Editing a nanobody against a thioesterase domain-containing protein

The target is a thioesterase domain-containing protein from Alphaproteobacteria: MSSSDVPEGFVAQNLIDPFEKLVGPIFERDEDGQRVTAFRVDERHLGADGTHIHEGQMMAFADASLGCTAYWDNDHTPCVTLSVQASFLAFPKLGDLVECRARFTRKTRSVLFVEAHFTVAGEPVMTASSLWKVLGAK

The starting nanobody, numbered sequentially like the target: EVQLVESGGGLVQAGGSLRLFCAASGFTISDYPIAWLRQAPGKRREWVALIYTDGNTDYADSVKDRFTISRDNAKNTVSLQMNSLKPEDTAIYFCARRARFTYALWGQGTQVTVSS

All structures and binding outcomes here are computed predictions, with no experiment behind them.

1. Q: Is R100H an edit I'd regret ordering in the starting binder, our first template? A: Probably; predicted binding gets far worse. In the binder's CDR3, R100 only brushes target I16, D17, E20 and A64, yet with histidine the binder has no reliable placement. Arginine's reach and positive charge may suit this acidic patch better. The template stays.

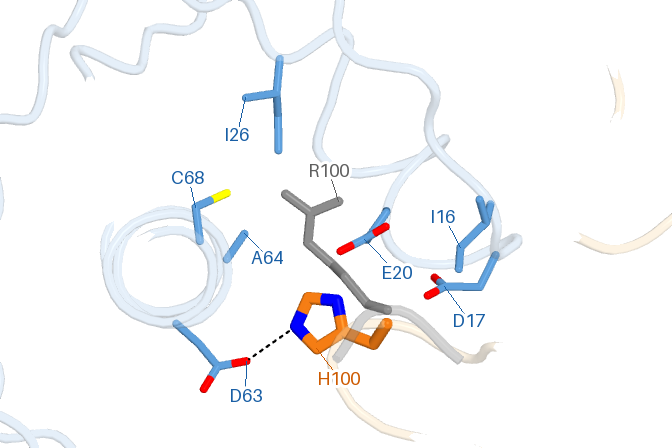
R100H is shown with the old side chain in gray, the new one in orange, and target residues including D17, E20 and D63 in blue. Each close-up shows one of several predicted models, with close polar atoms joined by dashes; the text goes by what most predictions agree on, which may be fewer bonds.

2. Q: Can the Y52S/A99V variant out-bind the template? A: No, it is predicted to fall short. Binder Y52 in CDR2 rests against target N14 and I16, while A99 in CDR3 grazes I16. The variant's position is uncertain. Losing the aromatic ring or adding a branched side chain could be responsible, and neither edit is kept.

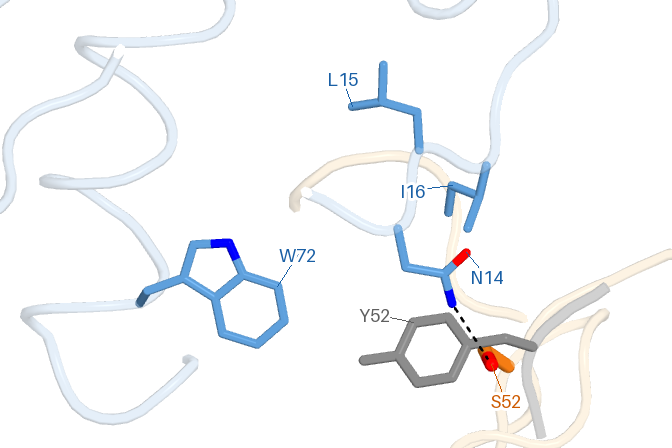
Y52S is shown beside target N14, L15, I16 and W72.

3. Q: What is your verdict on D54N/D58E: a help, a hindrance, or neither? A: A help to predicted binding. In CDR2, binder D54 hardly reaches target N14, whereas N54 hydrogen-bonds to it, perhaps because an amide can donate as well as accept. Binder position 58 has no lasting contact before or after, and binder R44 gains a hydrogen bond to target T77. The edits share the credit, and both enter the template.

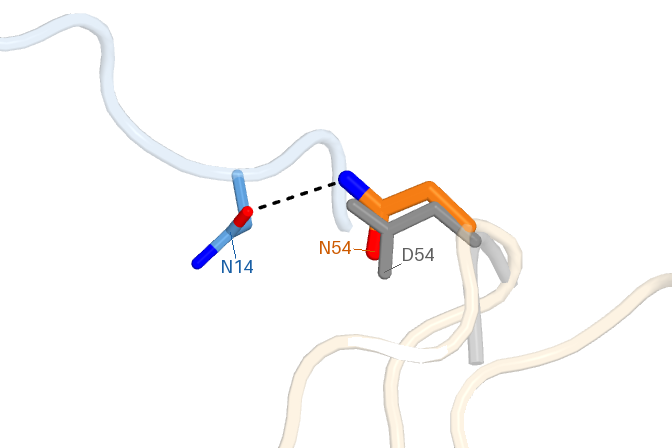
D54N is shown beside target N14.

4. Q: Where does the Y52H variant stand relative to the template? A: Far behind it in predicted binding. The binder's tyrosine lies against target N14 and I16, and with histidine no dependable complex emerges. In this template, the smaller, more polar ring may be unable to replace that packing. Y52 stays.

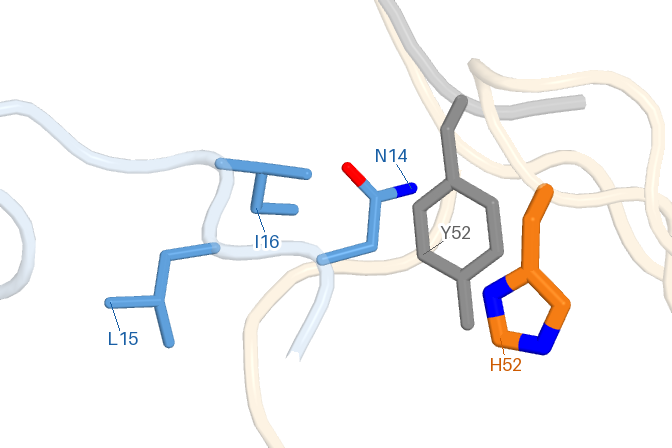
Y52H is shown with target N14, L15 and I16.

5. Q: Does the Y52L/N56S variant retain less affinity than the template? A: Yes, it is predicted to retain far less. Binder Y52 touches target N14 and I16, and its CDR2 neighbour N56 both packs against and hydrogen-bonds to N14. The variant cannot be placed with confidence. Leucine lacks the flat ring and serine the amide's reach, so either loss might matter. Both edits are dropped.

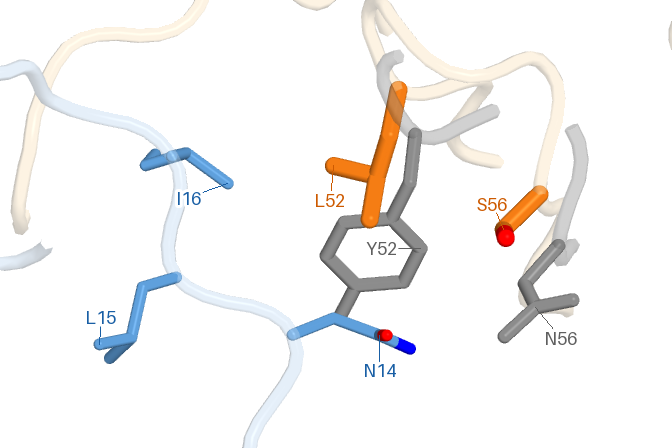
Y52L/N56S is shown with target N14, L15 and I16.

6. Q: Would I regret ordering D31S/Y52H/A104D? A: Probably; modelled binding gets worse. Binder positions 31, in CDR1, and 104, in CDR3, make no steady contact in either form. H52 only skims target N14 and W72, giving up the tyrosine's packing against N14 and I16. Binder L50 and R98 now meet target W72, and T53 hydrogen-bonds to target N14, but N54 and N56 lose their bonds to N14 and R98 leaves target I16. The rearrangement seems to cost more than it returns, so the template stays.

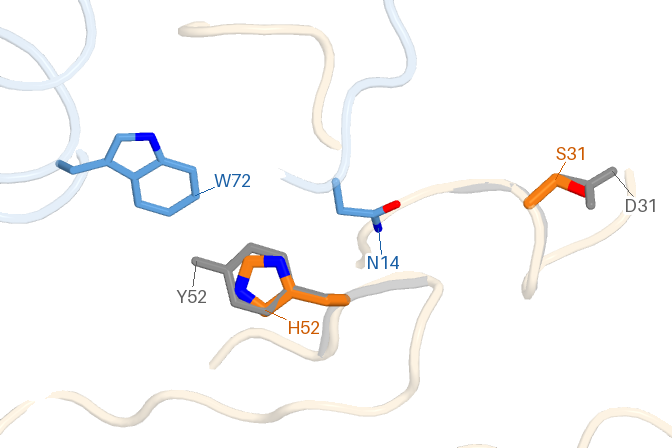
Y52H and D31S are shown with target N14 and W72, with the old binder laid onto the new pose.

7. Q: Can R100H/F101H bind more strongly than the template? A: No, it falls far short in the prediction. In CDR3, binder R100 forms a salt bridge with target E20 and a hydrogen bond to Q13. Binder F101 nestles among target A64, G67, C68, Y71, W72 and W132, its backbone bonded to that of C79. The variant finds no convincing fit, plausibly because histidines weaken both the charge pairing and the hydrophobic packing. Neither edit is kept.

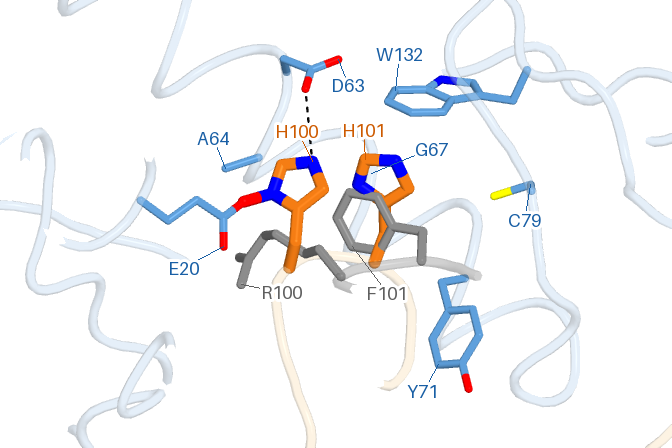
R100H/F101H is shown with target residues including E20, D63, Y71, C79 and W132.

8. Q: Is D31S/L50S/A104D a help, a hindrance, or neither? A: A help, according to the prediction. None of these binder positions, one in each CDR, holds a steady target contact before or after. Elsewhere, binder Y52, T53 and E58 gain hydrogen bonds to target W72, N14 and H76, respectively. Y52 stops packing against target N14 and I16, and binder R44 loses its bond to target T77. The effect looks indirect, with the smaller serine at 50 perhaps letting CDR2 settle differently. All three edits join the template.

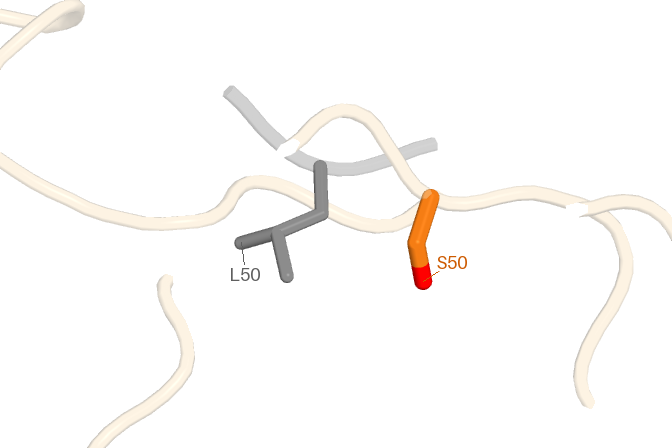
L50S is shown with no target residue close enough to be drawn.

9. Q: Would you tell me where P33I/R98F/Y103K stands against the template? A: Far behind in computed binding. Binder P33 in CDR1 touches target I16, and R98 in CDR3 lies against target Y71 and W72. Binder Y103 packs against target Y71 and P78 and hydrogen-bonds to Y71 and the H76 backbone. The variant has no trustworthy placement. Lysine is unlikely to do the tyrosine's combined job, though any of the edits could be at fault. None is kept.

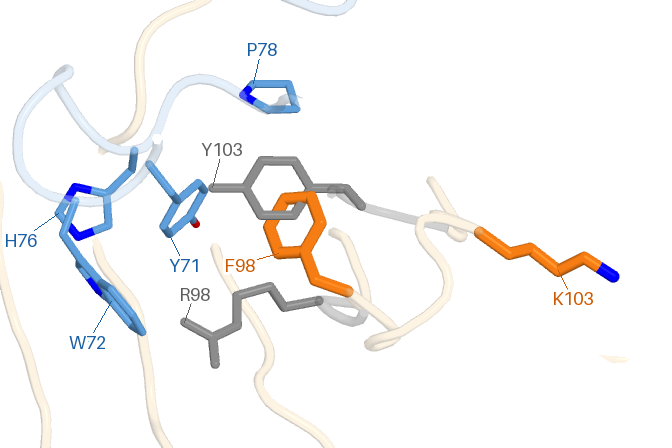
Y103K and R98F are shown with target Y71, W72, H76 and P78, with the variant laid onto the earlier design's pose.

10. Q: Does T53V/F101D hold less affinity than the template? A: Yes, far less is expected, and its bound arrangement is unresolved. Valine removes the hydroxyl available to binder T53 for its hydrogen bond to target N14. Aspartate puts a charge where binder F101 sits against target G67, C68, Y71 and W72, probably a costly place to bury one. The two effects cannot be separated, and the template stays.

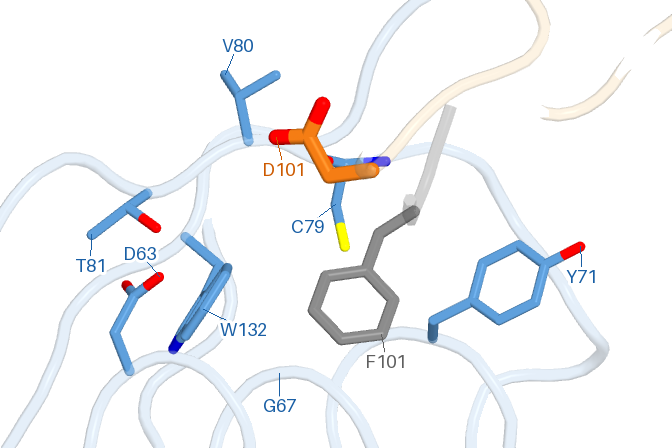
F101D is shown with target residues including D63, G67, Y71 and W132, with the variant laid onto the earlier design's pose.

11. Q: Is Y52H, made in the present template, something I'd regret ordering? A: No, it improves predicted binding. Binder Y52 hydrogen-bonds to target W72; H52 merely grazes target N14, and binder E58 takes up a bond to W72. Unlike in step 4, the tyrosine has no packing against target N14 and I16 left to lose, and a smaller ring may make room for E58. This variant differs from that of step 6 only by L50S, so serine 50 matters in this combination. Y52H enters the template.

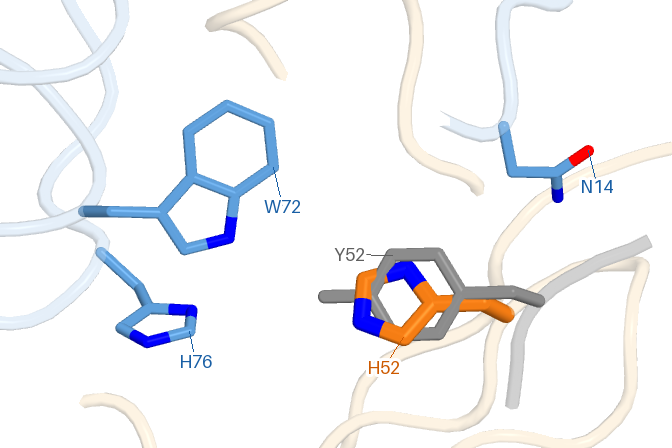
Y52H is shown with target N14, W72 and H76.

12. Q: Can the Y103E variant out-bind the template? A: No, it is predicted to fall far short. Binder Y103 lays its ring against target Y71 and P78 while hydrogen-bonding to Y71 and the H76 backbone. With glutamate, no clear binding mode appears. A flexible, charged side chain probably cannot supply the broad surface these target rings favor. Y103 stays.

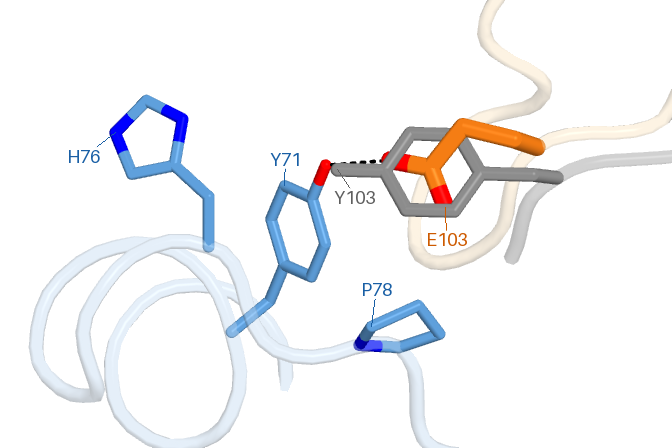
Y103E is shown with target Y71, H76 and P78.

13. Q: Could you give me your verdict on N54D/N56D/R98Q: help, hindrance, or neither? A: A hindrance to modelled binding. Binder N54 packs against target N14, which D54 scarcely touches, and position 56 has no steady contact either way. Binder Q98 keeps the arginine's contact with target Y71 but loses W72, and binder E58 also loses its bond to W72. A looser hold on that tryptophan may explain the decline, as may the added negative charge. The edits are dropped.

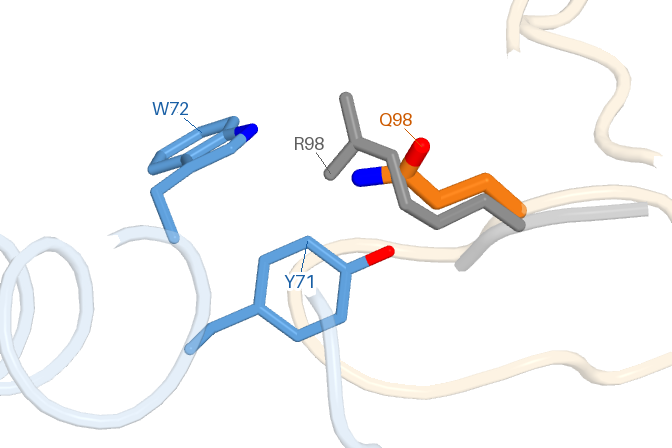
R98Q is shown with target Y71 and W72.

14. Q: Where does P33M/R100T stand relative to the template? A: Far behind it, by prediction. Binder P33 rests against target I16, and R100 now forms salt bridges with target E20 and D63. The variant cannot be positioned reliably. Threonine is too short and uncharged to replace those bridges, which fits step 1, although losing the rigid CDR1 proline may also contribute. Neither edit is kept.

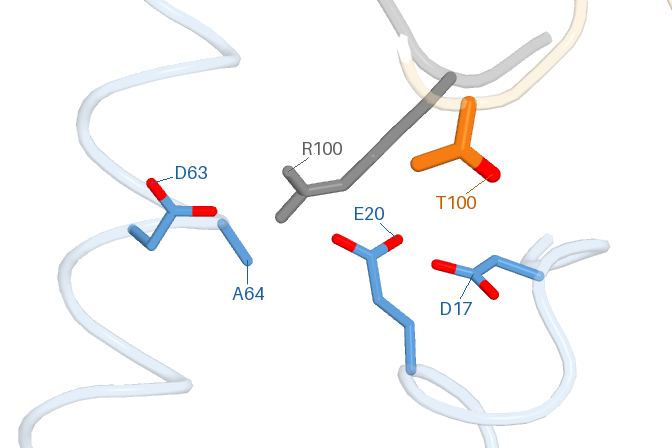
R100T is shown with target D17, E20, D63 and A64, with the variant laid onto the earlier design's pose.

15. Q: Does F101T/T102V retain less affinity than the template? A: Yes, its predicted affinity is far lower. Binder F101 fits against target G67, C68, Y71 and W72 with a backbone bond to C79, and binder T102 touches target L135. The variant has no well-defined placement. Valine is close to threonine in size, so losing the phenyl ring is the likelier cause, but this step does not isolate it. The template stays.

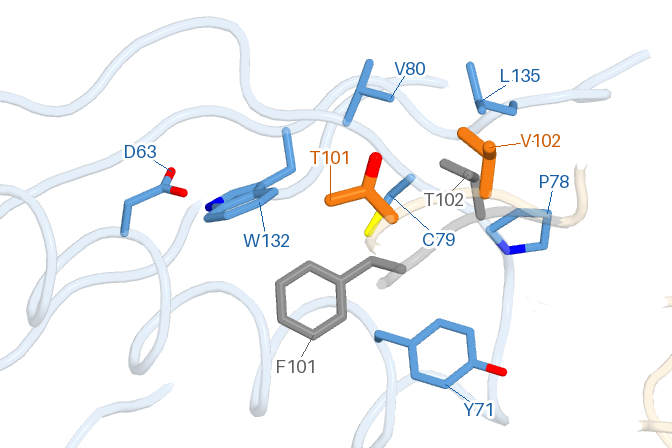
F101T/T102V is shown with target residues including Y71, C79, W132 and L135.

16. Q: Would I regret ordering H52D/E58N/R98L? A: Probably; computed binding gets far worse. Binder H52 only brushes target N14, but E58 hydrogen-bonds to target W72 and leans on H76, while R98 lies along target Y71 and W72. No credible complex emerges for the variant. Shortening both partners of W72 could be responsible, as could the altered charges. None of the edits is kept.

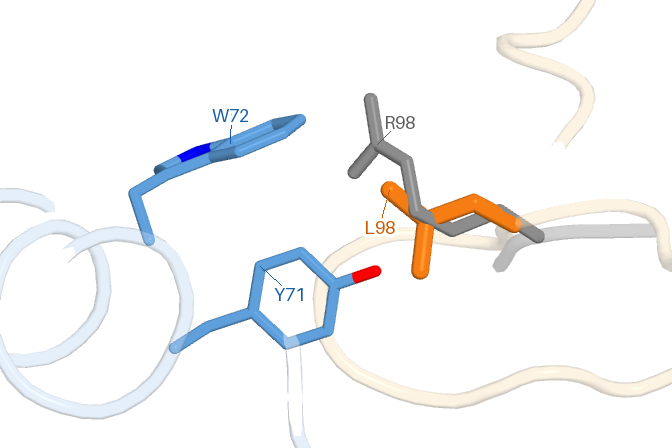
R98L is shown with target Y71 and W72.

17. Q: Can Y103P out-bind the template? A: No, its predicted binding falls far short. Binder P103 still touches target P78, but the tyrosine's packing against Y71 and its hydrogen bonds to Y71 and the H76 backbone disappear. Binder E58 also loses its bond to target W72. Contact with P78 alone seems insufficient, and proline may also strain CDR3. Y103 stays.

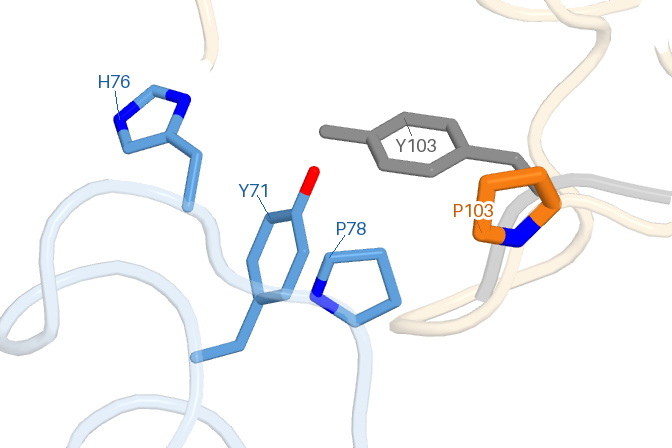
Y103P is shown with target Y71, H76 and P78.

The best design is the template from step 11, which carries D31S/L50S/Y52H/D54N/D58E/A104D. Its interface is modelled with confidence, and it is predicted to bind far better than the start.

Its sequence is: EVQLVESGGGLVQAGGSLRLFCAASGFTISSYPIAWLRQAPGKRREWVASIHTNGNTEYADSVKDRFTISRDNAKNTVSLQMNSLKPEDTAIYFCARRARFTYDLWGQGTQVTVSS

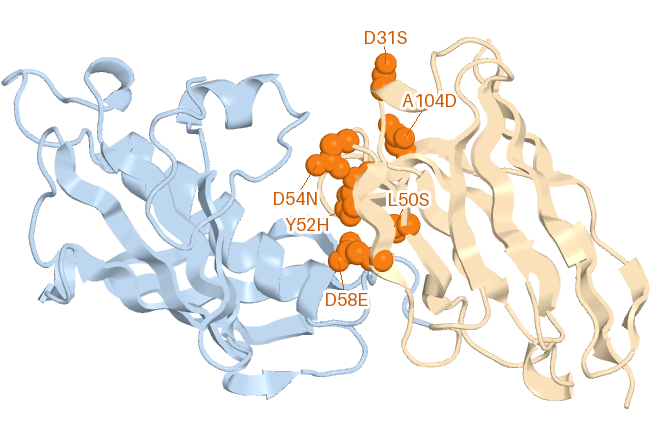
The whole final complex is shown with the target in pale blue, the binder in pale orange, and side chains that differ from the start as orange spheres.

The predictions favor a binder whose CDR3 keeps its arginines and aromatic rings. Binder R98 offers a long side chain to target Y71 and W72, and R100 brings positive charge to target E20 and D63. Binder F101 sets a hydrophobic ring against the target helix bearing G67, C68, Y71 and W72, with its backbone bonded to C79. Binder Y103 combines packing and hydrogen bonding around target Y71, H76 and P78. Single edits support R100 and Y103, while the case for R98 and F101 rests on contacts and combined edits.

Around that core, the predictions favor a polar CDR2: T53 and a neutral N54 beside target N14, and E58 reaching target W72 and H76. Binder P33, W47 and T102 add packing against target I16, H76 and L135, respectively. Histidine at binder position 52 is favored only in the variant with serine at 50, so a residue without a steady contact can still matter. The edits to avoid, on these predictions, are those that shorten or neutralize the arginines at 98 and 100, or replace the rings at 101 and 103 with smaller or charged side chains.